# Editing a helical minibinder against a bacterial GrpB family protein

The binding site on this bacterial GrpB family protein mixes acidic and basic side chains with exposed methionines, aromatic rings and backbone polar groups. A binder has to cover the nonpolar surface while finding partners for the charges and hydrogen-bonding groups that it takes out of water.

Target sequence: MVEVVSYDAEWPAAFAREVARIAPAFGEGLVAIHHIGSTSVPGLAAKPILDMLPEVTDIAVADAAAERLEVLGYEGLGAYGIPGRRYFRRTVAGRRTHHMHAFATGSDGLKRHLALRDYLRAHPDEAAAYGALKLRLASEVPDMEAFMDGKDAFVTALEARALAWLG

The starting binder had 67 residues and met the target mainly through two helices and its C-terminal end.

Starting sequence: QIDDLDDEYDWLDYRIEEAKKELDKLEKRAKAKKKTGDGDDDDDEAVVAQKKRLQRLYIRHDQNITF

All structures and outcomes here are computed predictions, untested by experiment. Each mutant was made from, and compared with, the best design at that point, called the reference. Edits always refer to the binder, and target residues are labelled as such.

## The helix faces and the C-terminal end

R15→T left predicted binding about the same. In helix 1, the arginine had formed a salt bridge with target E145, whereas the shorter, neutral threonine found no steady partner. That ion pair appeared dispensable, and the starting design remained the reference.

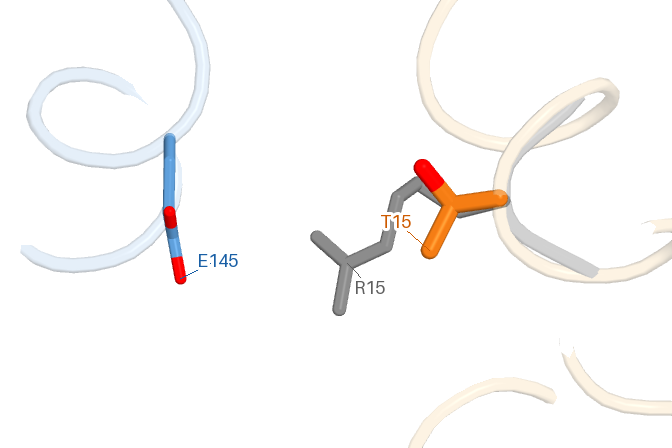
R15→T beside target E145, with the old side chain in gray, the new one in orange and target residues in blue. Only one of the repeated predictions is pictured each time, with dashes for its possible hydrogen bonds; the text follows the consensus of the predictions, so the two can differ.

F67→L also made little difference by the score. The terminal phenylalanine had rested against target G37, S38, V41, L44, L116, L120 and Y130. Leucine kept contact with target G37, L116 and Y130, suggesting that a branched hydrocarbon could fill enough of this pocket. The edit was not kept.

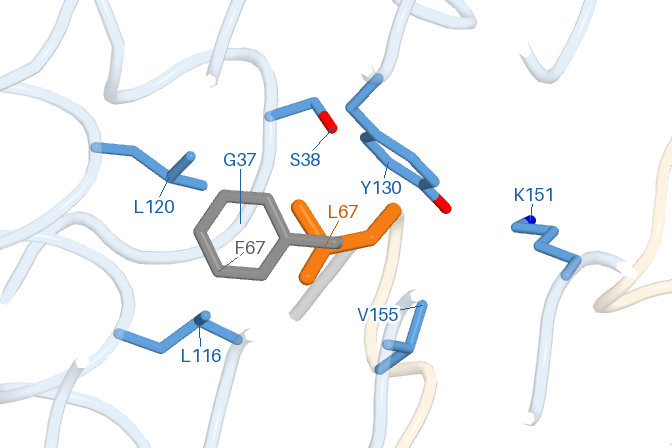
F67→L among target G37, S38, L116, L120 and Y130.

With Y58→L/I65→T, computed binding went down. In helix 2, the tyrosine had lain against target Y80 and G81, and the isoleucine against target D51, Y87, H99 and H101. The mutant could not be placed reliably, and the loss could not be assigned to either edit.

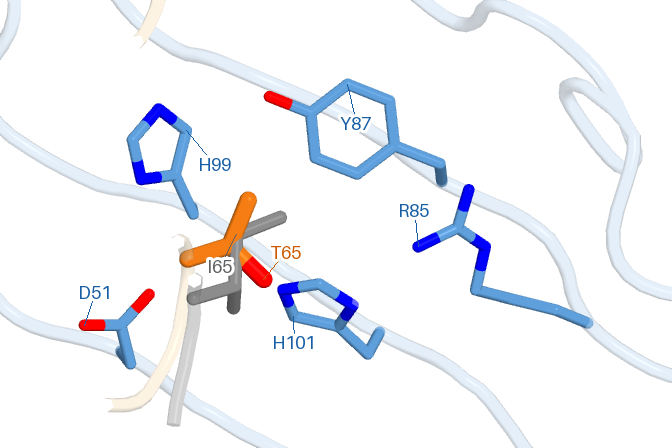
I65→T near target D51, R85, Y87, H99 and H101.

W11→Y/I65→T was superior by the score and became the reference. In helix 1, tyrosine preserved the tryptophan's packing against target M144, E145 and M148 and added a hydrogen bond to E145. Threonine retained only target H99 from the isoleucine's partners, while binder R60 gained a salt bridge to target E145. Better polar pairing around that glutamate may have helped, although neither edit was tested alone.

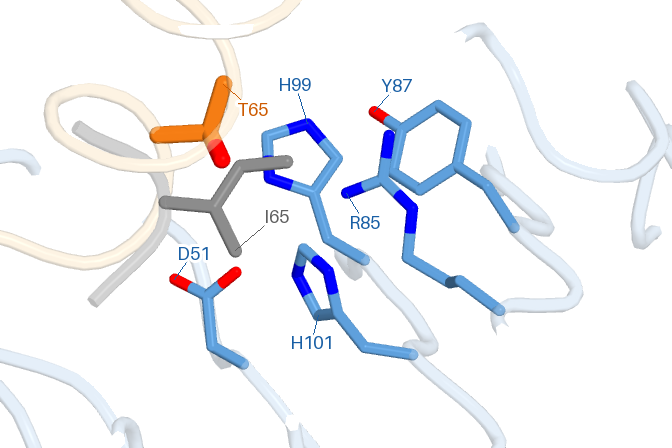
I65→T, made alongside W11→Y, with target D51, Y87, H99 and H101.

F67→M made predicted binding far weaker. The reference's ring had contacted target G37, S38, L116 and L120, with its backbone hydrogen-bonded to target S38, Y130, K134 and K151. No dependable binding arrangement emerged with methionine. Since leucine had been tolerated earlier, the flexibility of an unbranched chain was a likelier cause than lost aromaticity alone.

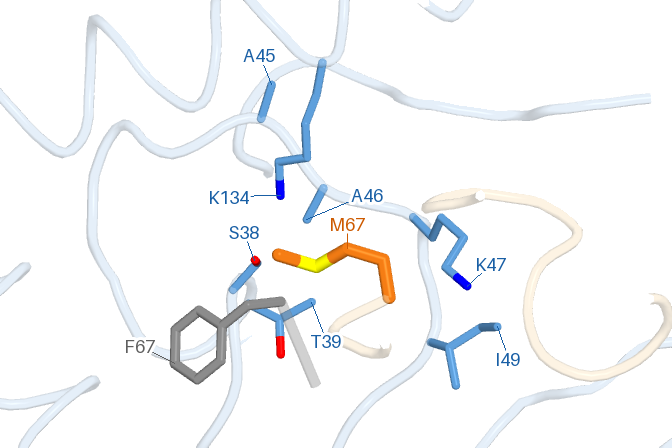
F67→M laid onto the reference pose, with target S38, T39, K47, I49 and K134.

R60→H/F67→A was far inferior by the score. The helix 2 arginine had paired with target E145 and D149 and leaned on target M148. Histidine is shorter and mostly neutral, and alanine offers little to fill the terminal pocket. Either could have hurt, but the mutant's placement was too uncertain to interpret.

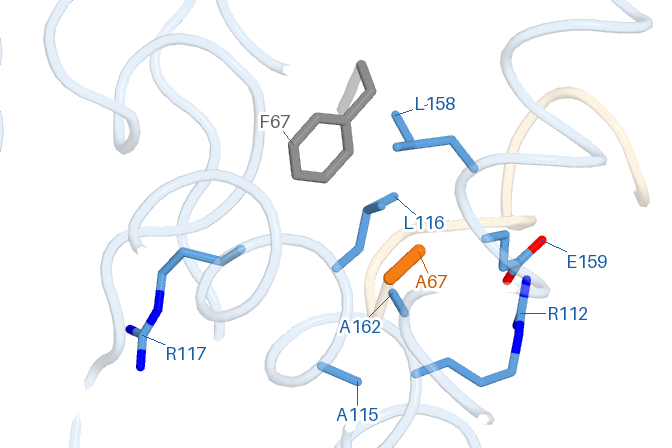
F67→A superimposed on the reference pose, with target R112, L116, R117 and E159.

## The surface around target Y80

Computed binding fell sharply with Y58→K. The tyrosine had covered target Y80 and G81, and the lysine mutant had no well-defined position on the target. This single edit suggested that a flat ring suits that surface much better than a flexible, charged chain.

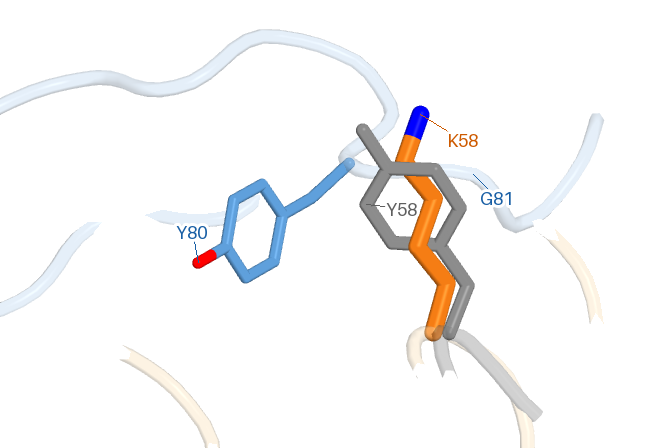
Y58→K overlaid on the reference pose beside target Y80 and G81.

D13→Q/R15→I gave weaker predicted binding. The helix 1 aspartate had formed salt bridges with target R89 and R96 and a hydrogen bond with target Y80. Glutamine touched the same tyrosine and hydrogen-bonded to target R89, but carried no charge, while isoleucine gave up the bridge to target E145. The earlier tolerance of R15→T pointed toward the lost acid as the cause, without excluding a cost from isoleucine.

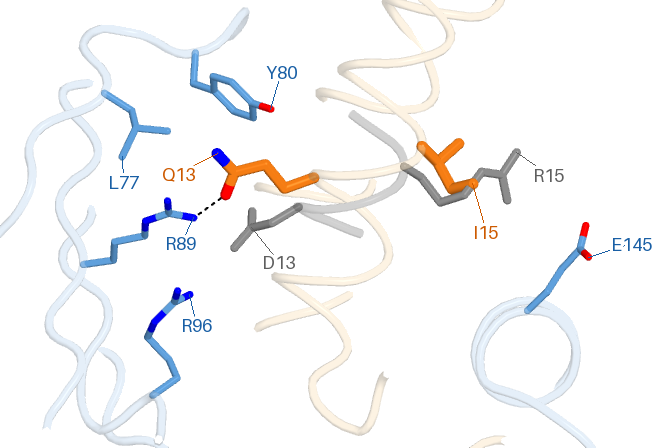
D13→Q/R15→I with target Y80, R89, R96 and E145.

## The pocket beside target L116

F67→Y was about level with the reference by the score and was not carried forward. Tyrosine preserved the ring's packing and added hydrogen bonds to the backbone of target G37 and R117. These may only have repaid the cost of removing its hydroxyl from water.

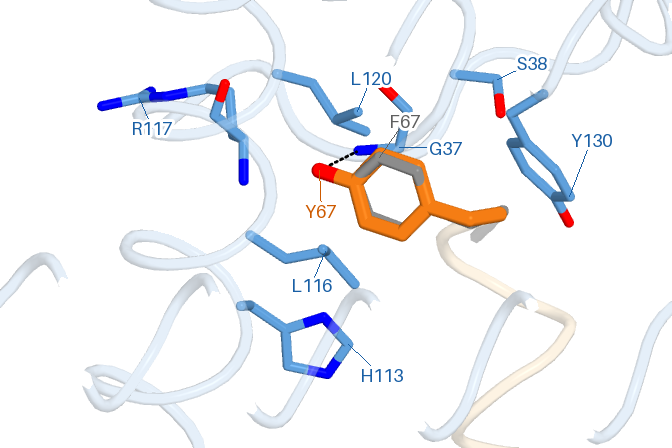
F67→Y among target G37, S38, L116, R117 and L120.

With F67→W, computed binding went up, and this mutant became the reference. Tryptophan kept the phenylalanine's packing partners, reached target V41 and R117, and hydrogen-bonded to target H113. The larger, rigid indole probably filled the pocket more fully while offering a polar NH. Elsewhere, binder D13 lost its bridge to target R96.

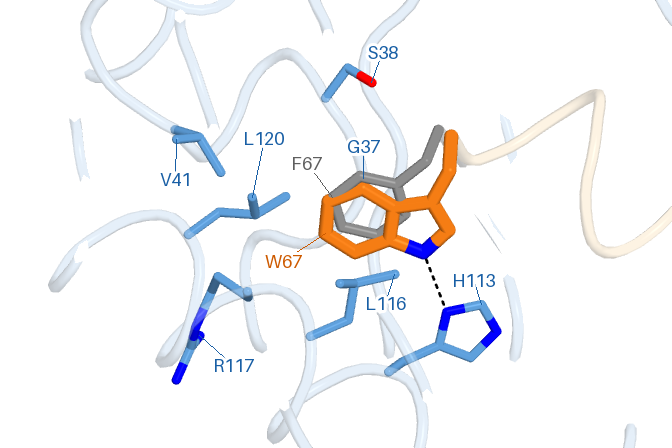
F67→W among target G37, S38, V41, H113, L116, R117 and L120.

## The N-terminal loop and the patch around target M148

D7→S produced no clear change in predicted binding. The aspartate, in the binder's N-terminal loop, had only grazed target E3, K47 and M144, and serine merely brushed that methionine. There seemed to be little interaction to lose, and the reference stood.

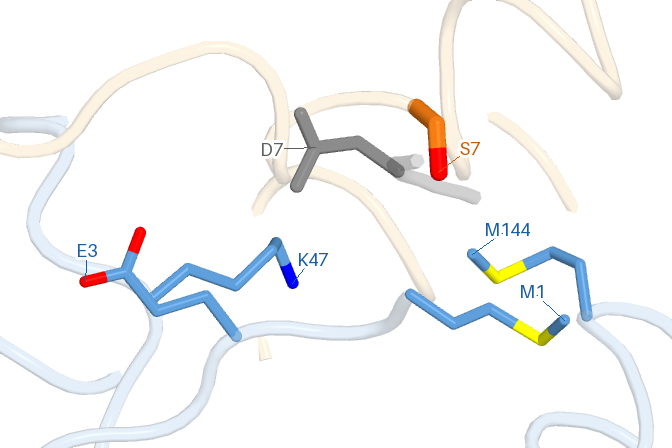
D7→S near target M1, E3, K47 and M144.

For D7→S/R60→S, computed binding again held steady, and neither edit was kept. The arginine had bridged to target E145, D149 and D152 and touched target M148, whereas serine at that position only hydrogen-bonded to target D152. Salt bridges open to water often yield little net energy, which could explain this tolerance.

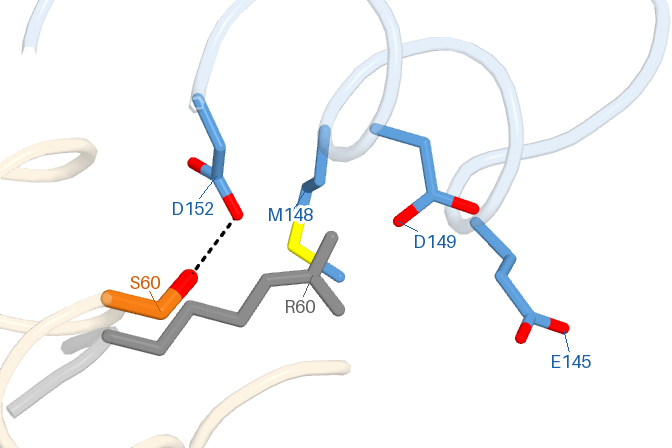
R60→S facing target E145, M148, D149 and D152.

Y11→F/H61→F proved inferior by the score. Binder F11 still lay against target M144 and M148 but lacked the hydroxyl that had bonded to target E145. In helix 2, binder F61 met target Y80 and Y87 just as histidine had. With ring packing preserved, lost polarity was a plausible cause, though the two edits could not be separated.

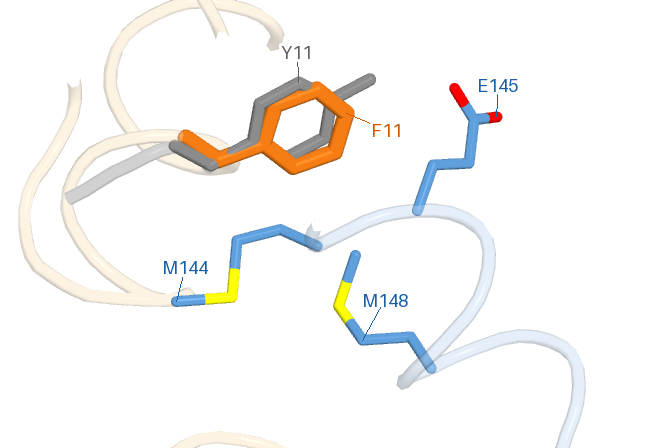
Y11→F against target M144, E145 and M148.

Predicted binding was essentially unchanged by D6→F/R60→K, so the reference stayed. Binder loop position 6 made only glancing contact with either side chain. Lysine maintained the arginine's interactions with target M148, D149 and D152, and losing the bridge to target E145 had no evident cost.

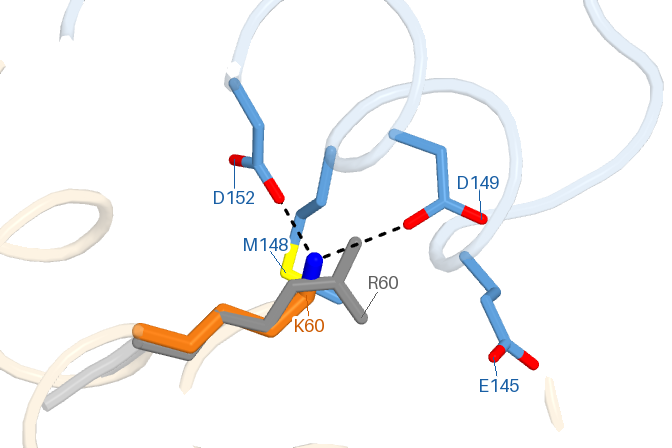
R60→K beside target E145, M148, D149 and D152.

## The target's G81 loop and nearby strands

L5→I/Y58→S led to much weaker predicted binding. Binder loop position 5 scarcely reached the target before or after. Serine touched target G81 and I82 but lost the tyrosine's contact with target Y80, and binder Q55 lost its hydrogen bond to the backbone of target G81. The missing ring was the likelier cause, consistent with the leucine and lysine mutants at position 58.

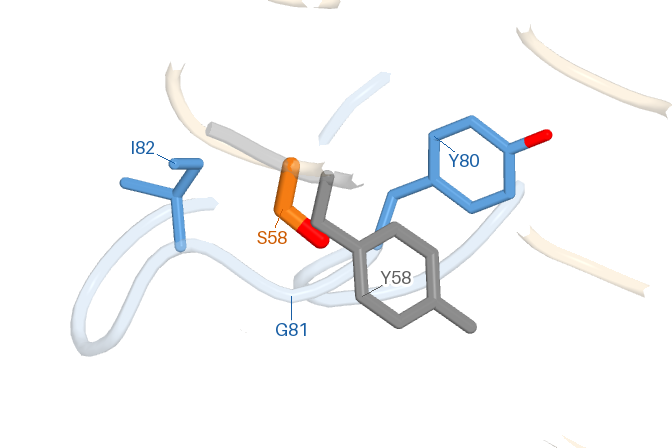
Y58→S next to target Y80, G81 and I82.

Y9→E made predicted binding stronger and was carried forward. The helix 1 tyrosine had sat against target K47, I49, R96 and H99. Glutamate instead formed salt bridges with target R89 and R96 and hydrogen bonds with target Y87 and H99. A carboxylate apparently matched this cluster of positive charges and hydrogen-bond donors better than a ring did.

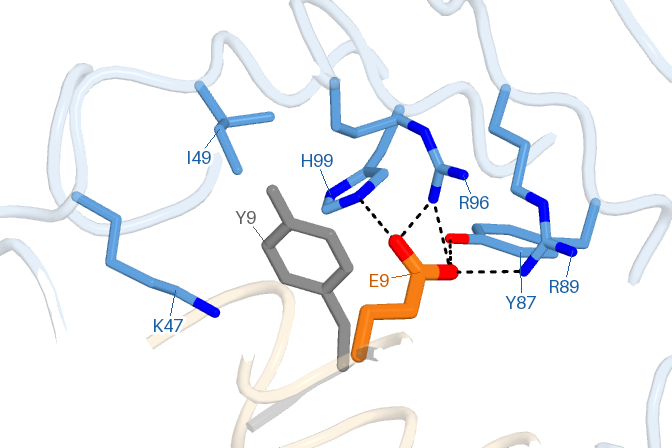
Y9→E among target K47, I49, Y87, R89, R96 and H99.

## The whole interface

The best design carried Y9→E/W11→Y/I65→T/F67→W and was far superior to the starting design by the score.

Final sequence: QIDDLDDEEDYLDYRIEEAKKELDKLEKRAKAKKKTGDGDDDDDEAVVAQKKRLQRLYIRHDQNTTW

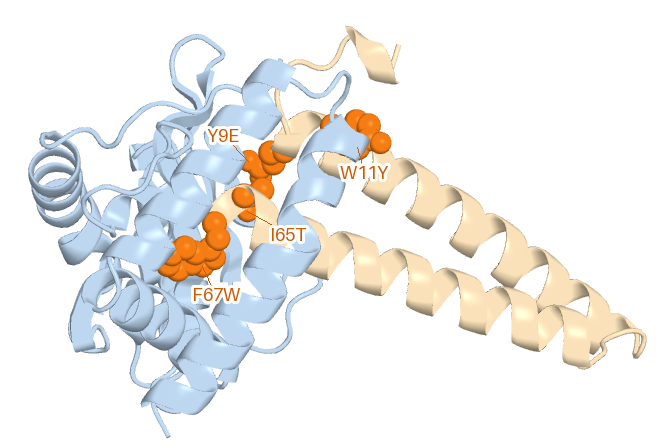
The final complex, with the target in pale blue, the binder in pale orange and side chains that differ from the start as orange spheres.

The predictions favored aromatic anchors at binder positions 58 and 67. Tyrosine at 58 covered target Y80 and G81, and every mutant that replaced it was inferior by the score. Tryptophan did best at 67, combining pocket packing with a hydrogen bond to target H113, while leucine and tyrosine each matched phenylalanine.

They also favored acidic residues facing target R89 and R96: glutamate at binder position 9 and, less certainly, aspartate at 13. Tyrosine at 11 appeared to suit the target's M144, E145 and M148 patch, though that evidence, like that for binder H61 and T65, came only from paired edits. Binder positions 6, 7, 15 and 60 each tolerated at least one substitution, even where salt bridges were lost. The predictions argued against removing the ring at 58 or placing methionine at 67 and, more tentatively, against alanine at 67, neutralizing position 13, or making both 11 and 61 nonpolar.